Replacements in an antibody Fv against a Wielerella bovis glutaredoxin family protein

The target is a glutaredoxin family protein from Wielerella bovis: MKKSSIMLFISLAMFACSSEVSYKTEDVQALAQSVKAHEITLYGTADCIYCTQAKQWLNQNQFAFTDCDINNNAQCAAQFKHHQGYGTPLIVIQRHGKQHIMRNGFDSDEFLLALQSGK

The starting Fv, with heavy (HC) and light (LC) chains each numbered sequentially, is: VH: QVQLVQSGPEVKKPGASVKVSCKASGYTITRYDISWVRQAPGQGLEWLGWIDPRDGETNYAQKFQGRVTMTTDTSTSTASMELRSLRSDDTAVYYCARIIVLEIPAEIPYIIVIFSPWGQGTLVTVSS VL: DIQMTQSPVSLSASVGDRVTITCRASQSIGRNLNWYQQKPGRAPKLLIYYASNLLTGGPSRFSGRGSETEFSLTISSLQPEDFATYYCQQTGSEPYTFGQGTKLEIK

Predicted structure:
């Protein structure tokens, strides 16, 4: 007749004690309202699961962006090569006269930091 | 949500070794380097070094060279730091932190280096 | 190694005060300076990066400025939740080094 309450208690304590960085949805969406589609370009392909995940995150947070399919648009393919892309998604942020390139896929924390550093 | 969750507190005698673990969640651990920083009681922050989880490359602060070993296990998304030949002045809270690098292409390319997030810390007490 | 020197080491101030904390580098680091806030019993938390960039959603009363060797963190109107220790960190050259910290006490 012994209960497993210790396992649940340990899990809750670990989460409660963690230091973390999180952004409130309203703060992210307020930032998104200030960003134009031409300031964010995602280079990808139709069958790229990480591209789909990146676009899903951008859409959920109301970011406008340019979707540049490198298999179906020769100008997009040339731009991808110009940015020395070697995998998809490649994300280019052009904002406030600065450029940031995410060559190793999409990460939302890096993306938000890049948007702020451009001011 | 990105988190770094560290192993529990340790009590050690002088001359022993300690290994602190740091489990990453909410991102792929091989994407960014992990740094280790310590804080002695009532003192400031001291950088120990970093590890690149992709290939295991490390860079240790000179003070810890020869006493510290950093490793990663990508299958468990865990970084670890081992400090050997412990002394009482190694008593500190040990933190892991993720290193984010912003790449800025320009005439002379440069980077911006950011430690975020940090683990909750692991108290290591060294006493006889 | 690049030495980072903060001043003051400790500061008492009232709610609503304007507070400035300074950080000096022993050699030029460009704008490669971050500010962290640490509350008792907690990990440091990134507040400002690259001398002047406030995190998305960060309190607008915090601002950073400076370049090369001289940097400052300003709180324009001190709030009770700003009781903490503040650290600067240089990221211009390894080893990455921190200032010794500034303990901000309310009242």
């Amino acid at each position: 007749m012994k209960k497993s309450s210790i396992m649940l208690f340990i899990s809750l304590a670990m989460f409660a004690c963690s230091s973390e960085v999180s952004y409130k949805t309203e703060d992210v969406q307020a930032l998104a309202q200030s960003v134009k589609a031409h300031e964010i370009t995602l280079y990808g392909t139709a069958d790229c699961i990480y591209c789909t995940q990146a676009k899903q995150w951008l859409n959920q947070n109301q970011f406008a962006f340019t979707d540049c399919d490198i298999n179906n648009n020769a100008q997009c393919a040339a731009q991808f090569k110009h940015h020395q892309g070697y995998g998809t998604p490649l994300i280019v942020i052009q904002r406030h006269g600065k450029q940031h390139i995410m060559r190793n896929g999409f990460d939302s924390d890096e993306f938000l930091l890049a948007l702020q550093s451009g001011k | 949500q990105v988190q770094l969750v560290q192993s529990g507190p340790e009590v050690k005698k002088p001359g022993a070794s300690v290994k602190v673990s740091c489990k990453a969640s909410g991102y792929t651990i091989t994407r960014y380097d992990i740094s280790w920083v310590r804080q002695a009681p009532g003192q400031g922050l001291e950088w120990l070094g970093w590890i690149d989880p992709r290939d295991g490359e490390t860079n240790y602060a000179q003070k810890f060279q020869g006493r510290v070993t950093m490793t990663t296990d990508t299958s468990t998304s865990t970084a670890s730091m081992e400090l050997r030949s412990l002394r009482s002045d190694d008593t500190a809270v040990y933190y892991c932190a993720r290193i984010i690098v912003l790449e800025i292409p320009a005439e002379i390319p440069y980077i911006i280096v950011i430690f975020s997030p940090w683990g909750q810390g692991t108290l290591v007490t060294v006493s006889s | 190694d690049i030495q980072m020197t903060q001043s003051p080491v400790s500061l008492s101030a009232s709610v609503g005060d304007r507070v400035t904390i300074t950080c000096r580098a022993s050699q030029s680091i460009g704008r490669n300076l971050n500010w962290y806030q640490q509350k008792p019993g907690r990990a440091p938390k990134l507040l400002i990066y690259y001398a002047s960039n406030l995190l998305t959603g960060g309190p607008s009363r915090f601002s950073g400025r400076g370049s090369e060797t001289e940097f400052s963190l300003t709180i324009s109107s001190l709030q009770p939740e700003d009781f903490a220790t503040y650290y600067c960190q240089q990221t211009g050259s390894e080893p990455y080094t921190f200032g010794q910290g500034t303990k901000l006490e309310i009242k």

All structures and binding outcomes described here are computed predictions, and none is an experimental measurement.

1. The first candidate combines HC p.Leu102Lys, HC p.Tyr110Val and LC p.Tyr49Leu. In the starting design, which serves as the initial template, HC Leu102 rests against target Glu110 and Leu113, and HC Tyr110 grazes target Lys98. LC Tyr49 lies against target Leu113 and hydrogen-bonds to its backbone. Predicted affinity decreases sharply, and the template is kept. No reliable binding pose emerges. Disruption around target Leu113 is a plausible cause, but the three effects cannot be separated.

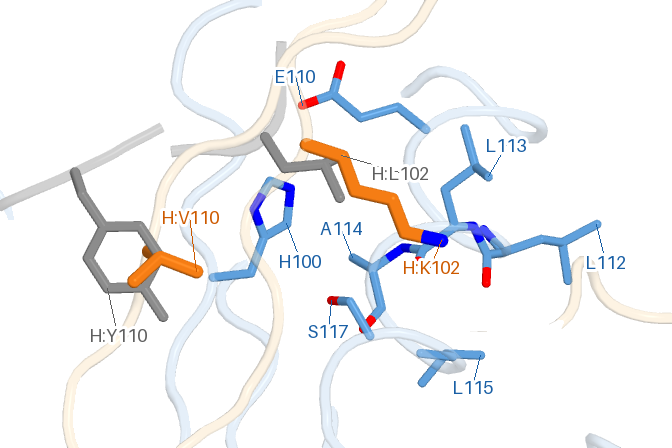
HC p.Leu102Lys and p.Tyr110Val are overlaid on the template pose, with old side chains in gray, new ones in orange and target residues, including His100, Glu110 and Leu113, in blue. These views use one predicted model apiece and draw its polar contacts as dashes; some don't hold up in repeat predictions, and the text doesn't count them.

2. HC p.Tyr110Phe removes the hydroxyl from the ring that grazes target Lys98. The replacement is predicted to be neutral and is not carried forward. The phenylalanine makes no persistent target contact, which suggests that the hydroxyl contributes little in this template.

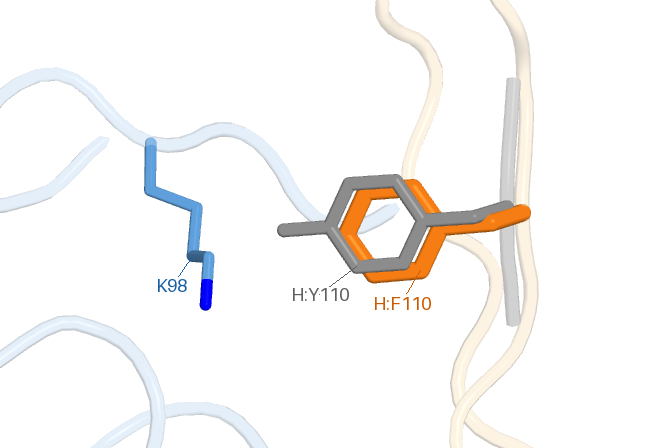
HC p.Tyr110Phe is shown with target Lys98.

3. HC p.Ile100Phe, HC p.Glu103Asp and LC p.Leu55Lys are made together. HC Ile100 contacts target Glu110 and Leu113, HC Glu103 forms a salt bridge with target Arg103, and LC Leu55 brushes target Tyr23, Leu113 and Gln116. This candidate is far inferior by the score and is discarded. Its placement on the target is uncertain. The larger ring may crowd the target helix, or the shorter acid may fall short of its partner, but neither is tested alone.

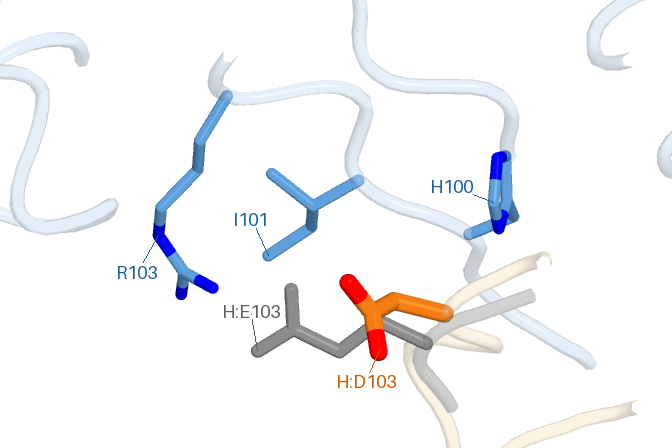
HC p.Glu103Asp is overlaid on the template pose beside target His100, Ile101 and Arg103.

4. LC p.Tyr49Met replaces the framework tyrosine that both covers target Leu113 and hydrogen-bonds to its backbone. The change is predicted to be strongly deleterious, and the tyrosine stays. The modelled complex is too uncertain to assign contacts. Methionine is hydrophobic but lacks both the ring and the hydroxyl, so nonpolar character alone appears insufficient here.

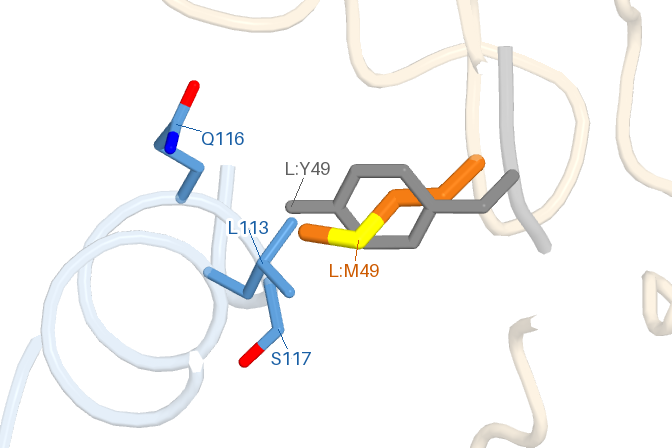
LC p.Tyr49Met is shown with target Leu113, Gln116 and Ser117.

5. HC p.Tyr32Asp alters a CDR-H1 residue that sits against target Asp107 and Glu110 and hydrogen-bonds to the latter. A large decrease in predicted affinity follows, leaving the template unchanged. No dependable pose is found. Aspartate probably gives up the ring contact and the hydrogen bond while bringing a negative charge close to two target carboxylates.

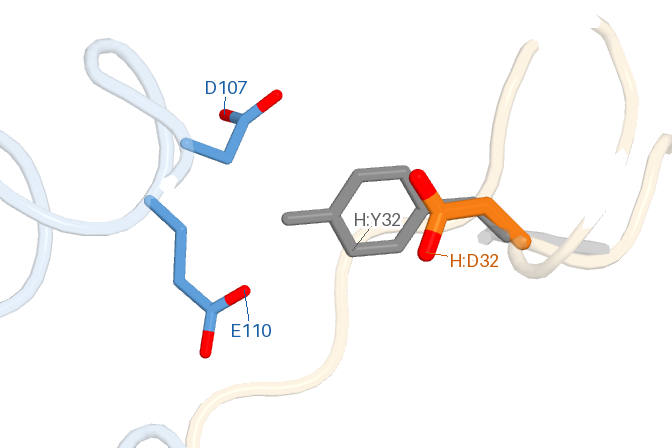
HC p.Tyr32Asp is overlaid on the template pose near target Asp107 and Glu110.

6. HC p.Glu103Lys reverses the charge of the CDR-H3 residue paired with target Arg103. By the score, the candidate is inferior, and it is set aside. Its binding mode is unresolved, but exchanging an attraction for repulsion between two positive side chains would account for the result.

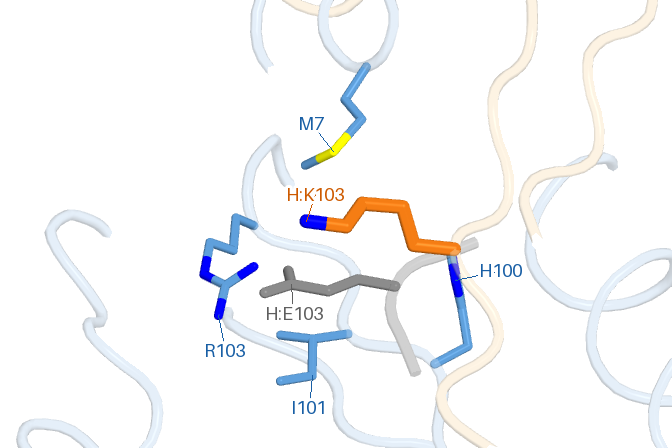
HC p.Glu103Lys is shown with target His100, Ile101 and Arg103.

7. LC p.Leu55Lys is now made alone, at the CDR-L2 position that lightly touches target Tyr23, Leu113 and Gln116. Predicted affinity is essentially unchanged, and the template keeps its leucine. The lysine settles against target Tyr23, and HC Ser116 gains a hydrogen bond to target Asp109. Meanwhile HC Arg31 loses contact with target Asp107, and LC Thr56 with target Gln116, so gains and losses may cancel. This replacement by itself is therefore unlikely to explain candidate 3.

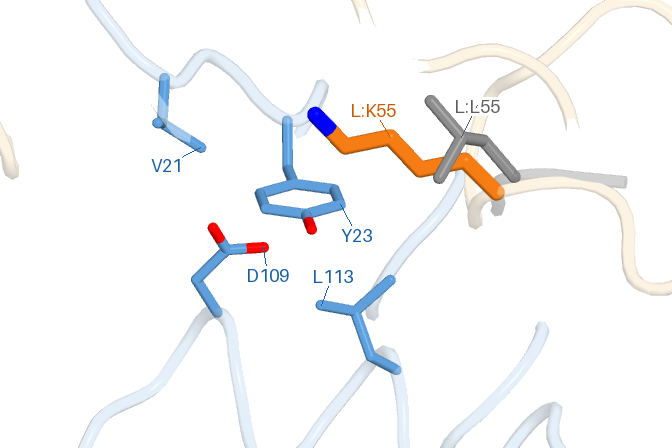
LC p.Leu55Lys is shown with target Val21, Tyr23, Asp109 and Leu113.

8. HC p.Ile104Phe introduces an aromatic ring at a CDR-H3 position with only marginal contact to target Gln99. It is predicted to be beneficial, and the candidate becomes the template. The phenylalanine lies against target Lys98, Gln99, His100 and Ser117, while HC Val2 gains a main-chain hydrogen bond with target Val21. HC Glu103 loses its salt bridge to target Arg103, and HC Pro105 loses its packing against target Gln99 and Ile101. The broad contact made by the ring apparently outweighs these losses.

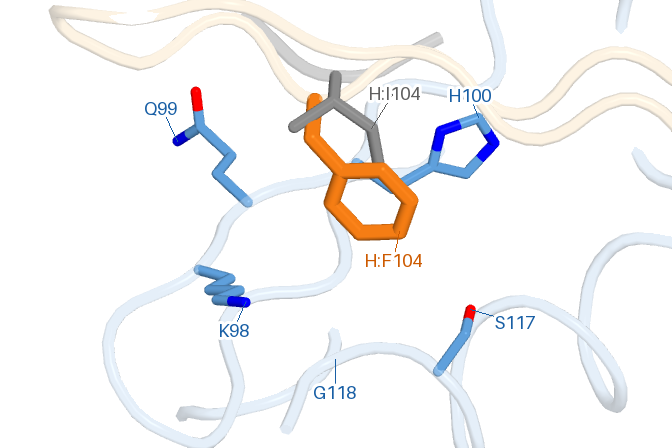
HC p.Ile104Phe is shown with target Lys98, Gln99, His100 and Ser117.

9. This candidate carries HC p.Tyr32Arg, HC p.Tyr110Phe and LC p.Thr56His. In the template, HC Tyr32 engages target Asp107 and Glu110, HC Tyr110 now touches and hydrogen-bonds to target Lys98, and LC Thr56 meets target Tyr23 and Asp27. Predicted affinity decreases, so none of the three is adopted. Without a trustworthy pose the cause remains open, although the removal of two hydrogen-bonding tyrosine hydroxyls may contribute.

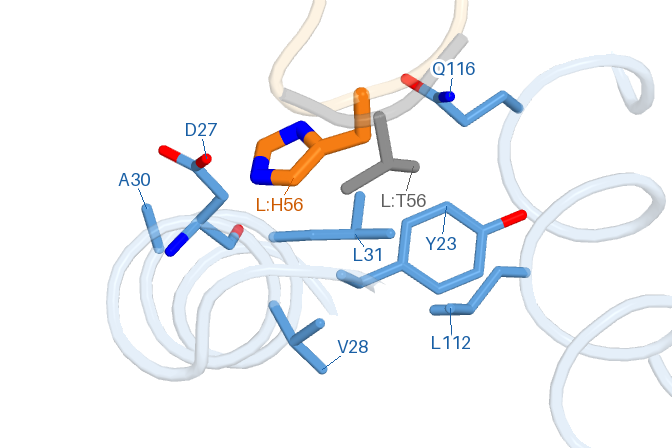
LC p.Thr56His is overlaid on the template pose among target Tyr23, Asp27, Val28 and Gln116.

10. HC p.Ser116Leu enlarges a small polar CDR-H3 residue that just reaches target Val21. The candidate is superior by the score and takes over as the template. The leucine contacts target Val21, Asp109 and Leu113, probably extending the nonpolar cover over the target helix. That seems to compensate for losses at the HC amino terminus, where Gln1 and Gln3 leave target Glu20 and HC Val2 no longer bonds to target Val21.

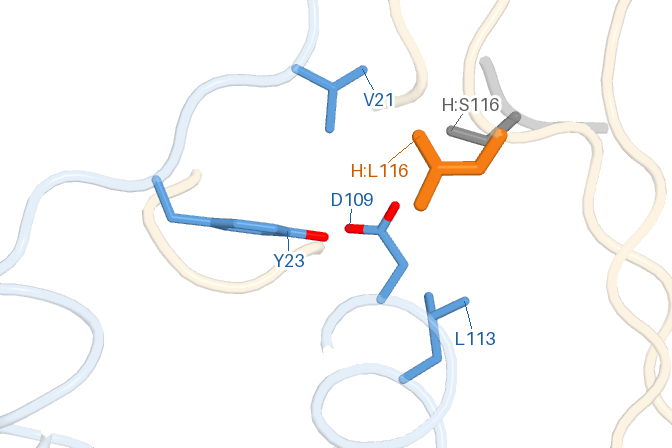
HC p.Ser116Leu is shown with target Val21, Tyr23, Asp109 and Leu113.

11. Three LC replacements are combined: p.Tyr49Arg, p.Asn53Thr and p.Leu55Phe. LC Tyr49 holds target Leu113 through packing and a backbone hydrogen bond. LC Asn53 skims target Gln116 and Ser117, and LC Leu55 skims target Tyr23, Leu113 and Gln116. The set is predicted to be strongly deleterious and is dropped. New contacts cannot be assigned with confidence. Given candidate 4, loss of the tyrosine could be enough, though the other replacements may share responsibility.

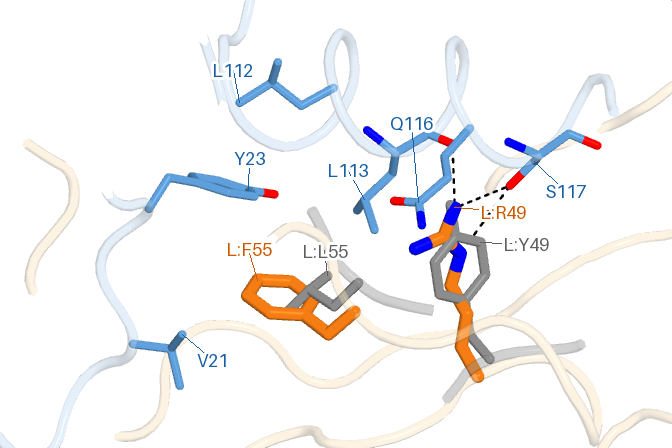
LC p.Tyr49Arg and p.Leu55Phe are shown with target Tyr23, Leu113, Gln116 and Ser117.

12. HC p.Tyr32Trp puts a larger ring in place of the tyrosine that contacts target Asp107 and hydrogen-bonds to target Glu110. Predicted affinity decreases, and the template stands. Tryptophan swaps the two roles, bonding to Asp107 and leaning on Glu110. In addition, HC Arg31 loses its hydrogen bond and packing with target Gly105, and HC Ile100 parts from target Glu110. The extra bulk likely disturbs these neighbors.

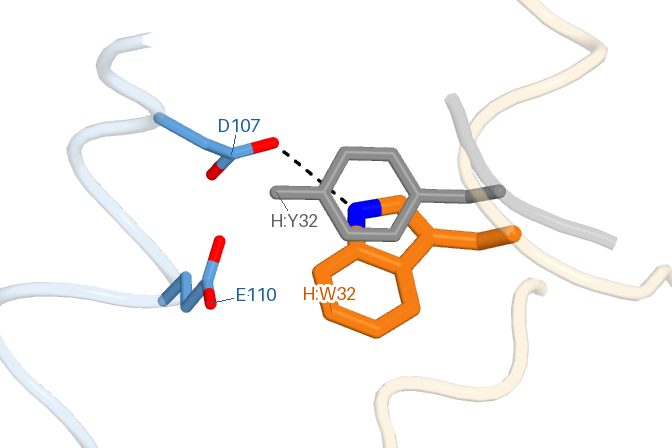
HC p.Tyr32Trp is shown with target Asp107 and Glu110.

13. HC p.Tyr32Ile places a branched aliphatic residue at the same site, where tyrosine engages target Asp107 and Glu110. The candidate is inferior by the score and is not retained. Isoleucine finds no stable contact, HC Arg31 again loses target Gly105, and HC Arg98 loses its salt bridge to target Asp109. New contacts from HC Gln1 to target Val21 and Asp109 evidently do not compensate. Taken together, the replacements here suggest that both the shape and the hydroxyl of tyrosine matter.

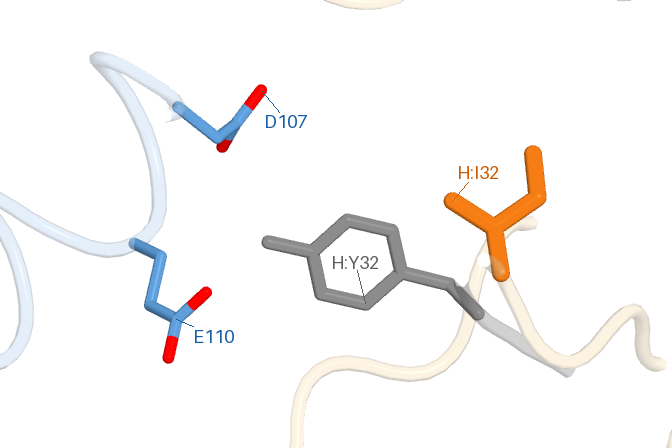
HC p.Tyr32Ile is shown with target Asp107 and Glu110.

14. HC p.Arg31Asp, p.Leu102Phe and p.Leu116Ile are introduced together. HC Arg31 hydrogen-bonds to the backbone of target Asn104, Gly105 and Phe106. HC Leu102 sits among target His100, Glu110, Leu113 and Ala114, and HC Leu116 meets target Val21, Asp109 and Leu113. Predicted affinity decreases steeply, and the template is unchanged. No credible pose results. Aspartate cannot donate the hydrogen bonds that arginine does, and the reshaped hydrophobic residues may fit poorly, but their individual effects are unknown.

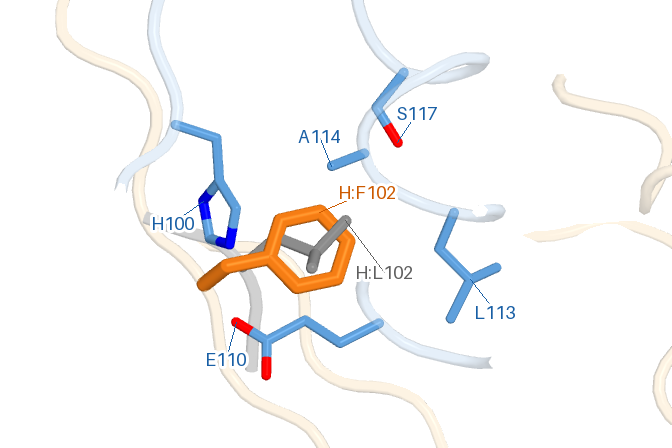
HC p.Leu102Phe is shown with target His100, Glu110, Leu113 and Ala114.

15. HC p.Pro105Ile replaces a CDR-H3 proline that now makes only glancing contact with target Gln99. The replacement is predicted to be beneficial and enters the template. The isoleucine forms a main-chain hydrogen bond with the backbone of target Gln99. HC Phe104 also reaches target Ala114, and HC Ala106 and Tyr110 come against target Lys98. Proline lacks an amide hydrogen and restricts the backbone, so its removal plausibly lets the loop pair with the target strand.

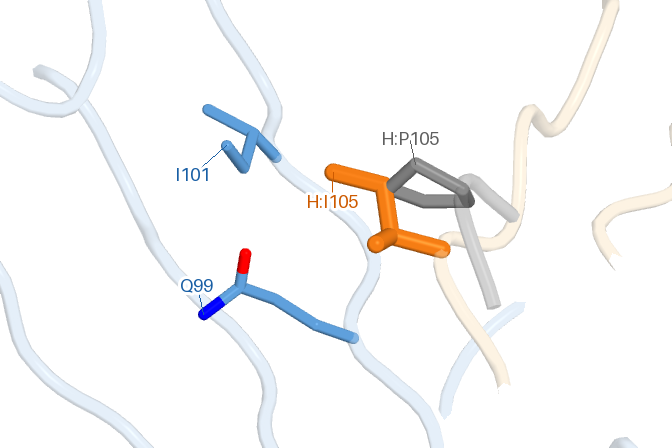
HC p.Pro105Ile is shown with target Gln99 and Ile101.

16. This candidate joins HC p.Asp33Lys, HC p.Val101Thr and LC p.Leu55Arg. HC Asp33 has no consistent target contact, HC Val101 grazes target His100, and LC Leu55 now rests on target Val21. The combination is superior by the score, and all three replacements pass into the template. LC Arg55 lies against target Tyr23 and hydrogen-bonds to it, whereas HC Lys33 and Thr101 add no contacts and HC Tyr110 loses its hydrogen bond to target Lys98. The arginine offers the most visible explanation, but no candidate isolates it, and the HC changes could act through charge or loop shape.

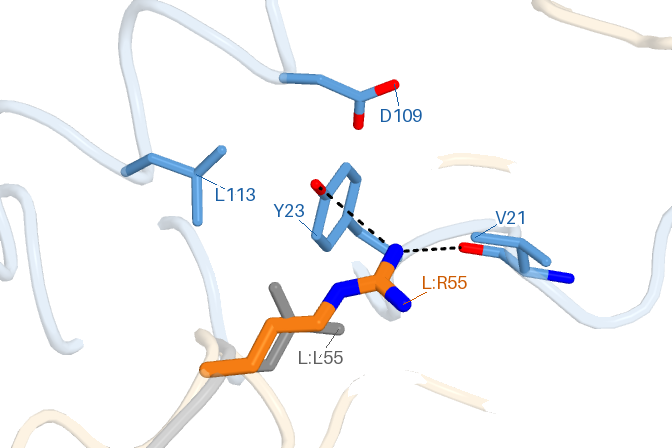
LC p.Leu55Arg is shown with target Val21, Tyr23, Asp109 and Leu113.

17. LC p.Thr56Leu changes a CDR-L2 residue that touches target Tyr23 and Val28. The effect is predicted to be neutral, so threonine remains. Leucine contacts target Asp27, Val28, Leu31 and Leu112, and its backbone hydrogen-bonds to target Gln116. It no longer meets target Tyr23, however, and LC Arg42 loses a salt bridge with target Glu20, which may offset the added packing.

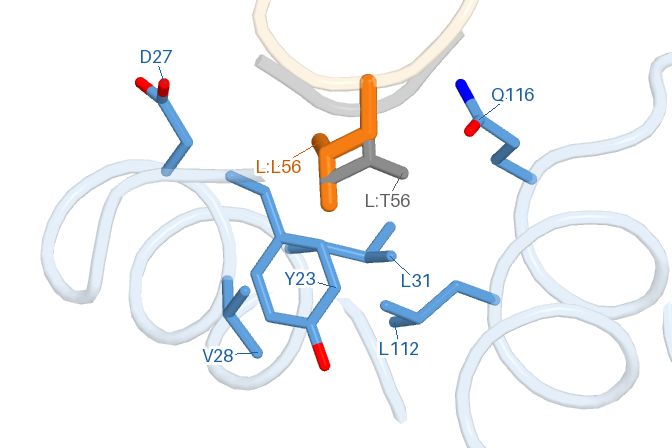
LC p.Thr56Leu is shown with target Tyr23, Asp27, Val28, Leu31, Leu112 and Gln116.

The best design overall is candidate 16, which carries HC p.Asp33Lys, p.Val101Thr, p.Ile104Phe, p.Pro105Ile and p.Ser116Leu together with LC p.Leu55Arg. It is far superior to the starting design by the score, and its interface is predicted with confidence.

Its sequence is: VH: QVQLVQSGPEVKKPGASVKVSCKASGYTITRYKISWVRQAPGQGLEWLGWIDPRDGETNYAQKFQGRVTMTTDTSTSTASMELRSLRSDDTAVYYCARIITLEFIAEIPYIIVIFLPWGQGTLVTVSS VL: DIQMTQSPVSLSASVGDRVTITCRASQSIGRNLNWYQQKPGRAPKLLIYYASNLRTGGPSRFSGRGSETEFSLTISSLQPEDFATYYCQQTGSEPYTFGQGTKLEIK

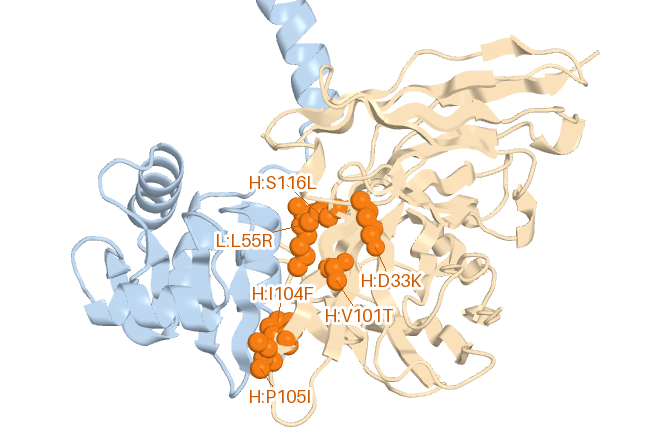
The whole final complex is shown with the target in pale blue, the binder in pale orange and the side chains that differ from the start as orange spheres.

The predictions favor a binder that surrounds target Leu113 with aliphatic side chains at HC 100, 102, 114 and 116, and with a tyrosine at LC 49 that also bonds to the target backbone. The adjacent acidic patch of target Asp107, Asp109 and Glu110 is served by HC Tyr32 and Arg98, while HC Arg31 donates hydrogen bonds to the preceding target loop. Along the target strand from Lys98 to His100, the predictions favor an aromatic ring at HC 104 and a residue free to pair its backbone, such as isoleucine, at HC 105. Arginine at LC 55 appears to suit target Tyr23, although the support comes only from a combined change.

The predictions disfavor replacing HC Tyr32 or LC Tyr49, and placing like charges together, as with aspartate at HC 32 or lysine at HC 103. The predicted gains come from positions that initially make little or no contact, with the established core residues left in place.